The target was a DUF1492 domain-containing protein from Dorea, and the sequence used here may be just one domain of it. The binder was a nanobody (VHH) of 123 residues.

Target sequence: MYEQDYIIRMNNEVIRTMVKLLLNKDTGVPVDISDGAIKGENKKMLDAANGQSGIDNIKKMEEEILTLVDANKEGALEKALVFYGYLNELTEDELLSGNYSHEKIKKGLKMIAERYGILNVIDLIYR

Starting nanobody: QVQLQESGGGLVQAGGSLRLSCAASERITDNFIVGWFRQAPGREREFLAQILWASGFTYYAESVKDRTTISRDNAKNTVYLEMNNLNADDTGIYFCAATQIIIGGSVTFKEYWGQGTQVTVSS

Predicted structure:
């Protein structure tokens, strides 16, 4: 319980840091991953992926999003960070039903951080 | 308290190159990101390039990446910007900026800005 609250908070801090460092350095409207409309869109994507609950397809969606990040597609990084932000708000039981966890969110965020050369910064946040 | 001092500005011929330097008053540590911005008269400040101090990873604005290089000299506590094939649109004030990532109960960012150095491109 205590450790679970810690990883959830740290994942949020890491996501916020990655948005600041990788997305909000150009001019324009800053990305706000806490926006309710964006969260609703992510939930729709998960639900539409397959059947009863989109949670069953978390790993498939993660693979698709990370493929777009690897291909450097426009908007892929934003989608990835919004996706992990949504997952991080789910309960551990909800994530487990999709064979996922808050620890796997951490792993996914670190993979992206490594690609963009900021892993050492992100590791300091996780300690 | 970090203070940043830009140098290397001035008048440059179209088609030429510039090399700017940014010296920090204190040692830059691994929790810093240092970069360059510019501002043309009547326009918003525009990101050009940055370097992550810990890893040396560099990142460039798409509009200038083909002709721009950011680098550092860790021993001299200095960051450089080189830009080639200059044109009139490159005229403006060039700023060195640093972001310090502070990790405590939460993550915060402290930003430091130099005074800027004027670059004027003539034909």

The site was mostly helical. It offered hydrophobic side chains in L21, L22, I118, V121, L124 and I125, along with polar and charged ones such as E13, R16, T17 and K20. Loop residues, including K25 and G117, completed the surface. Numbering runs sequentially along each chain and does not follow an antibody scheme.

All structures and effects on binding described here are a model's predictions, presumably reasonable guesses but not measurements. Each variant was built on and compared with the best design so far, called the reference.

## Variant 1: I101G

In the nanobody's CDR3 loop, I101 rested against the target's L21 and V121. Replacing it with glycine was computed to be unfavorable, and the model could no longer place the binder with confidence. Glycine has no side chain and loosens the backbone, so the change probably both uncovered a hydrophobic patch and made the loop floppier.

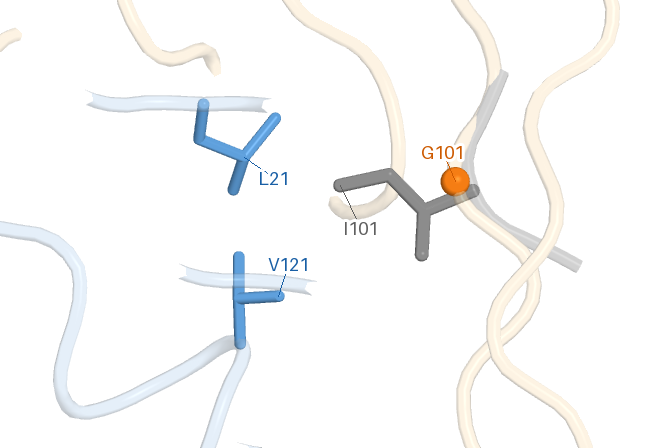
I101G laid onto the reference's pose near L21 and V121, with the old side chain in gray, the new residue in orange and target residues in blue. These views use one predicted model apiece and draw its polar contacts as dashes; the text goes by what most predictions agree on, which may be fewer bonds.

## Variant 2: G104A

G104, also in CDR3, had no consistent contact with the target. With alanine there, predicted binding was essentially unchanged, and the reference kept its glycine. The added methyl group found no lasting partner either, which suggests it had little to offer or disturb.

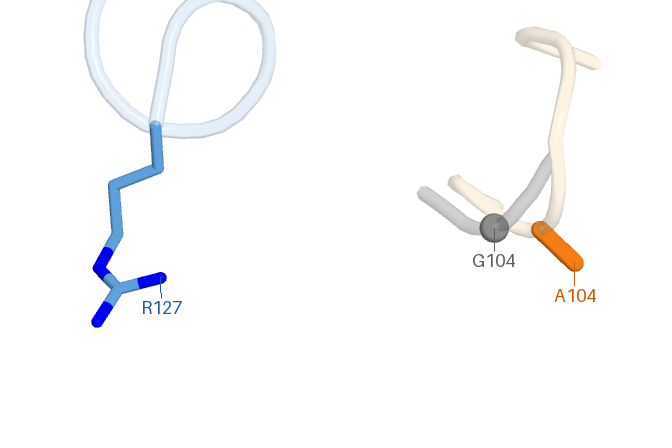
G104A, shown with the target's R127.

## Variant 3: L52R + T99I

The binder's L52, in CDR2, lay against the target's I118, while T99 in CDR3 made no regular contact. The pair was disfavored by the calculation, and no reliable binding pose emerged. A long, charged arginine seems a poor partner for isoleucine, but T99I could also have disturbed CDR3, so neither change can be blamed alone.

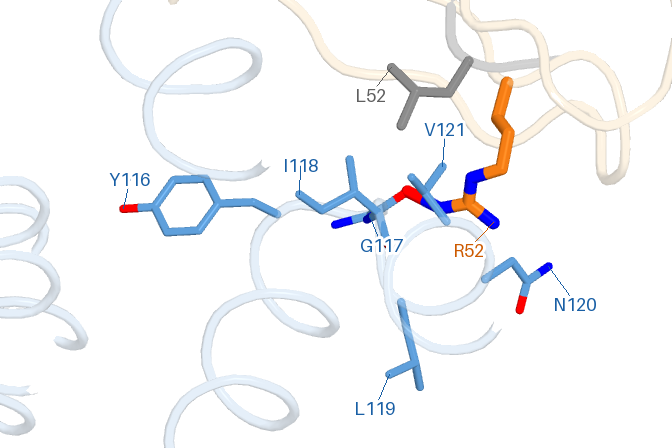
L52R beside the target stretch from Y116 to V121, which includes I118.

## Variant 4: F109H

The ring of F109 in CDR3 leaned on the target's T17 and K20. Predicted affinity was lower with histidine, and the position of the binder became uncertain. Threonine's methyl group and lysine's hydrocarbon stem can both support a nonpolar ring, and the smaller, more polar histidine probably suited them less well.

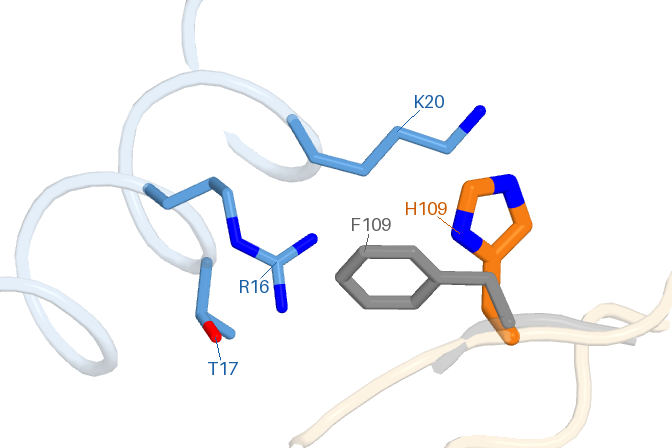
F109H laid onto the reference's pose, with the target's R16, T17 and K20.

## Variant 5: V107I

V107 in CDR3 did two jobs: its backbone hydrogen-bonded to the target's E13 and R16, and its side chain touched I125. The isoleucine variant ranked lower, with no dependable model of the complex. Isoleucine is only one carbon larger, so space here may be tight enough that a little extra bulk displaces the backbone.

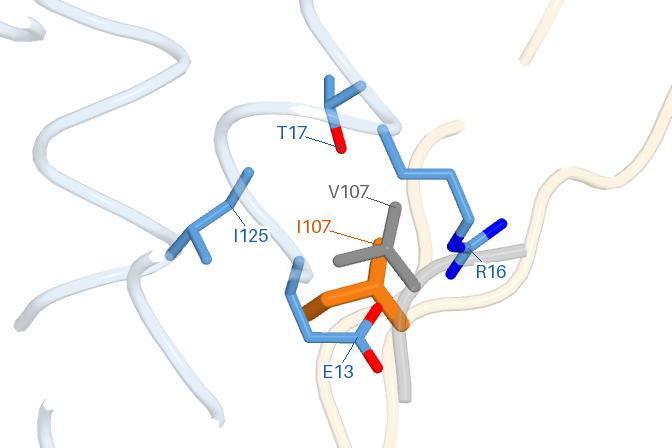
V107I among the target's E13, R16, T17 and I125.

## Variant 6: F109T

This variant put threonine in place of the binder's phenylalanine that covered T17 and K20 on the target. Predicted binding was reduced, and the model did not settle on a pose. A short, polar side chain probably could not span the same surface. Like histidine, it gave up the broad nonpolar face of the original ring.

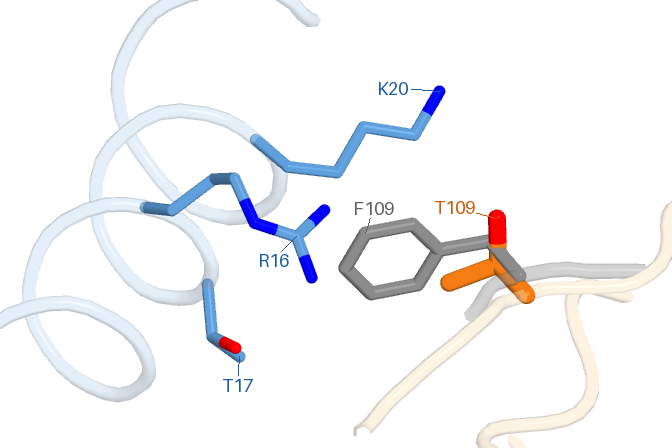
F109T superimposed on the reference's pose near the target's R16, T17 and K20.

## Variant 7: V107A

Alanine replaced the binder's valine that touched I125 and bonded through its backbone to E13 and R16. The calculation disfavored the change and left the binding mode in doubt. Alanine can make the same backbone bonds in principle, so the side chain apparently mattered too. With larger and smaller residues both ranking lower, valine looked like a close fit.

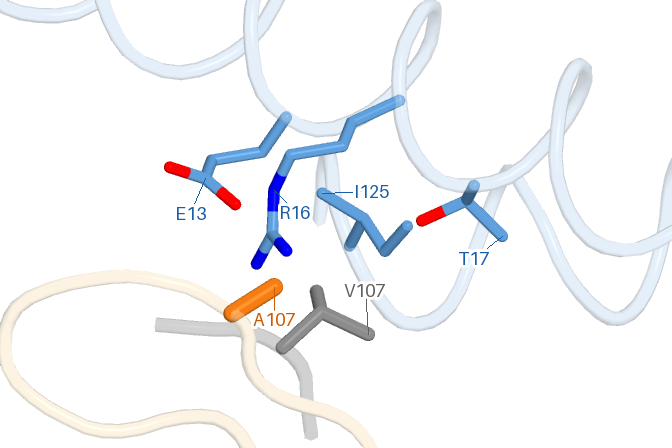
V107A, with the target's E13, R16, T17 and I125.

## Variant 8: F57H + F109Y

F57 in CDR2 sat against the target's Y116 and G117, and F109 against T17 and K20. Changing both gave a lower predicted affinity and no trustworthy placement of the binder. Each change made an aromatic contact more polar, which may have been costly. Because they came together, the result does not show whether tyrosine alone would be tolerated at 109.

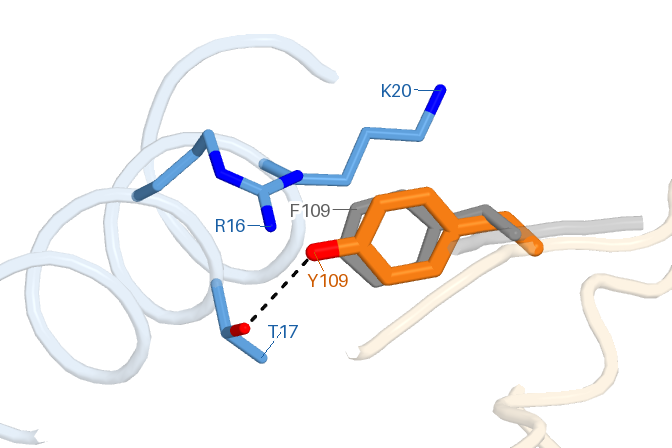
F109Y next to the target's R16, T17 and K20.

## Variant 9: Y59L + I101V

The binder's Y59, in CDR2, contacted the target's K25, and I101 contacted L21 and V121. This variant ranked far higher and became the reference, carrying both changes forward.

L59 now touched L22 instead of K25, pairing two hydrophobic side chains, while V101 kept the partners that isoleucine had. The new leucine pairing may have helped, as may a slimmer side chain at 101 that, unlike glycine, still covered the patch. Their separate contributions were not tested.

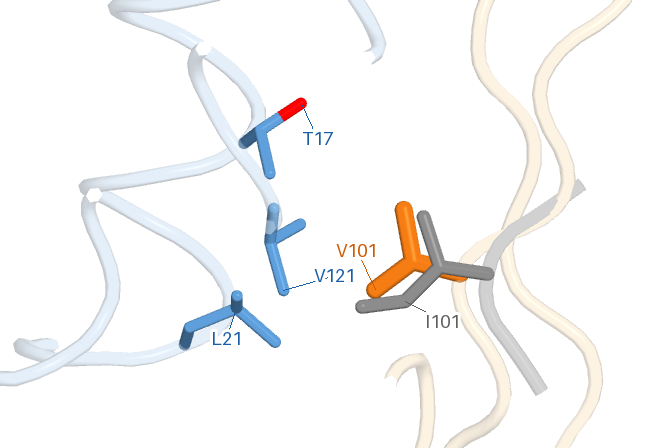
I101V facing the target's T17, L21 and V121.

## Variant 10: V107E

Glutamate was tried at the binder's V107, beside the target's I125 and the hydrogen-bonding partners E13 and R16. The change was computed to be strongly unfavorable, and no credible pose was found. Although R16 might have offered a salt bridge, the new charge would also have been near acidic E13 and nonpolar I125. Together with the isoleucine and alanine results, this suggested a need for both the right size and hydrophobic character.

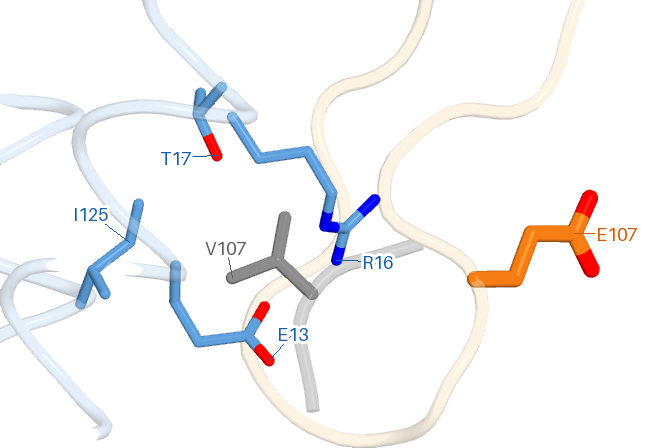
V107E laid onto the reference's pose, surrounded by the target's E13, R16, T17 and I125.

## Variant 11: I103V

I103 in CDR3 nestled against the target's L124 and I125. Predicted binding was improved with valine, and the change joined the reference. V103 touched the same residues, so the contacts do not explain the gain. Possibly the shorter side chain let the loop sit more comfortably against the helix.

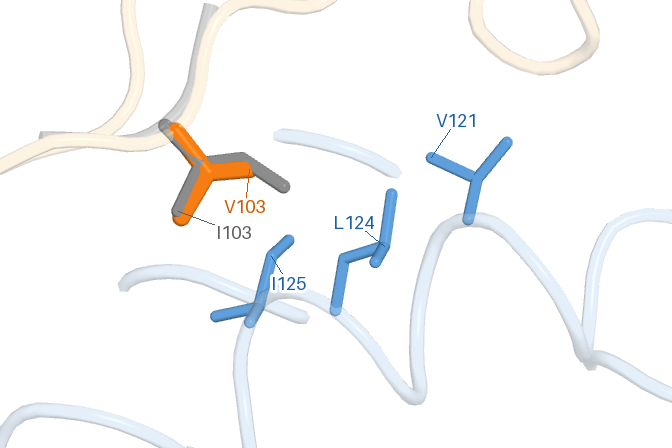
I103V alongside the target's V121, L124 and I125.

## Variant 12: F109I

Isoleucine took the place of the binder's aromatic ring over the target's T17 and K20. Predicted affinity was much lower. I109 still reached K20 but no longer T17, and the nearby backbone hydrogen bond from the binder's V107 to E13 was lost.

Hydrophobicity alone was evidently not enough. The broad, flat phenylalanine probably helped to hold this part of CDR3 in position, a role that histidine and threonine had not filled either.

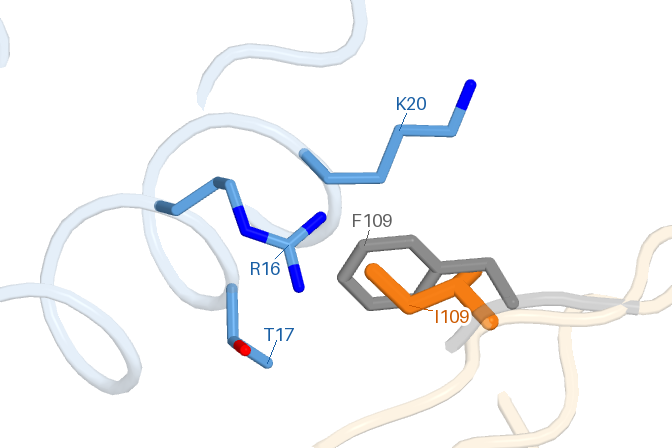
F109I, shown with the target's R16, T17 and K20.

## Variant 13: Q100E

Q100 lay in CDR3 without a persistent target contact. The glutamate variant ranked about level with the reference and was not kept. E100 also stayed clear of the target, so its negative charge presumably had little to attract or repel there.

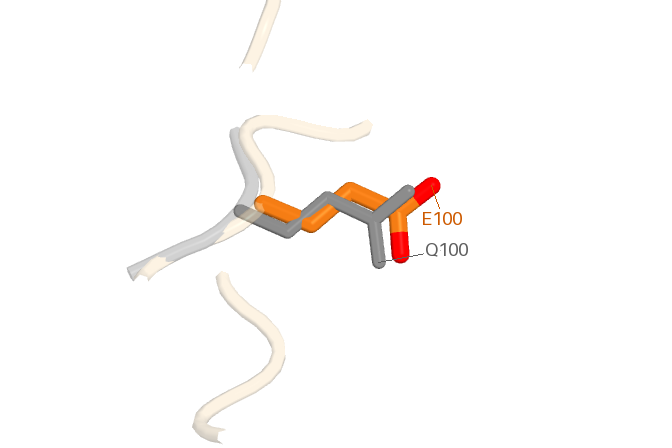
Q100E, with no target residue close enough to be drawn.

## Variant 14: L59E

The binder's L59 had been touching the target's L22 since its introduction. Glutamate here was heavily disfavored by the calculation, and the docking became unreliable. The likely cost was putting a charge against a leucine, and nearby K25 apparently did not compensate. This argued against an acid at 59, though it did not establish how much leucine had gained over tyrosine.

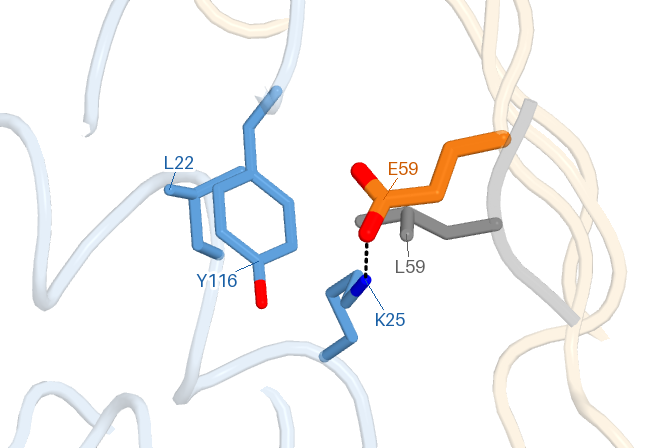
L59E near the target's L22, K25 and Y116.

## Variant 15: L52I

L52 in CDR2 was in contact with the target's I118. Swapping it for its isomer was computed to be favorable, and isoleucine was carried forward. I52 had the same partner, so the contacts leave the gain unexplained. Branching closer to the backbone may have given a better fit while preserving the nonpolar character that the earlier arginine lacked.

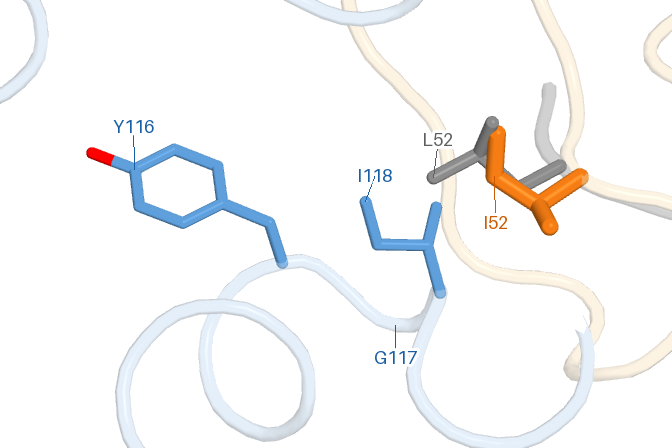
L52I against the target's Y116, G117 and I118.

## Variant 16: N31D + A54Y

N31 in CDR1 only grazed the target's L124, and A54 in CDR2 sat against N120. The double change ranked far lower, with no convincing arrangement of the complex, and the reference stayed as it was. Tyrosine may have been too large for the space alanine occupied, or aspartate's charge may have been unwelcome near leucine. The variant could not distinguish these possibilities.

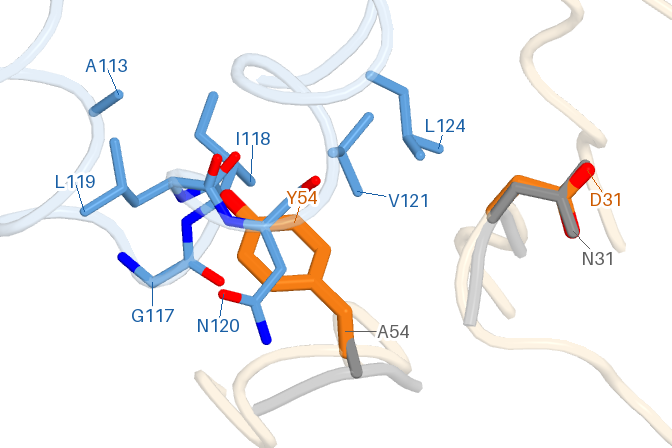
A54Y and N31D laid onto the reference's pose, with target residues including I118, N120, V121 and L124.

## The resulting design

The best design was variant 15, which carried L52I + Y59L + I101V + I103V. Its predicted binding was much improved over the start, and its interface was modelled with confidence.

Final nanobody: QVQLQESGGGLVQAGGSLRLSCAASERITDNFIVGWFRQAPGREREFLAQIIWASGFTLYAESVKDRTTISRDNAKNTVYLEMNNLNADDTGIYFCAATQVIVGGSVTFKEYWGQGTQVTVSS

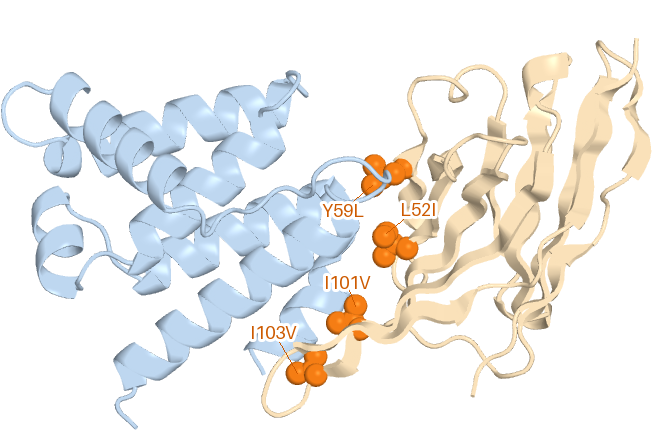
The whole final complex, with the target in pale blue, the binder in pale orange and the side chains that differ from the start as orange spheres.

## What this target wants

The predictions favored compact, branched hydrophobic side chains along the target's nonpolar surface: the binder's V101 against L21 and V121, V103 against L124 and I125, and I52 against I118. Leucine at 59 was favored in combination with V101, although its contact with L22 was not evident in the final model.

Two CDR3 positions were especially sensitive. Valine at 107 was preferred to every alternative tried, touching E13 and I125 while its backbone bonded to E13 and R16. Position 109 favored phenylalanine's broad nonpolar ring over T17 and K20.

Around these, the binder's E111 formed a salt bridge with K20, and Q50 and S55 hydrogen-bonded to the backbones of L21 and G117, respectively. I33 touched L21, framework residue F47 touched K25, A54 touched N120, and F57 covered Y116 and G117. None of these was changed alone, so their individual importance remained open.

The calculations argued against glutamate at 59 or 107, glycine at 101, resizing V107 and replacing F109. Single changes at the noncontacting positions 100 and 104 made little difference. What they favored was fine adjustment of hydrophobic shape, with the existing polar contacts left in place.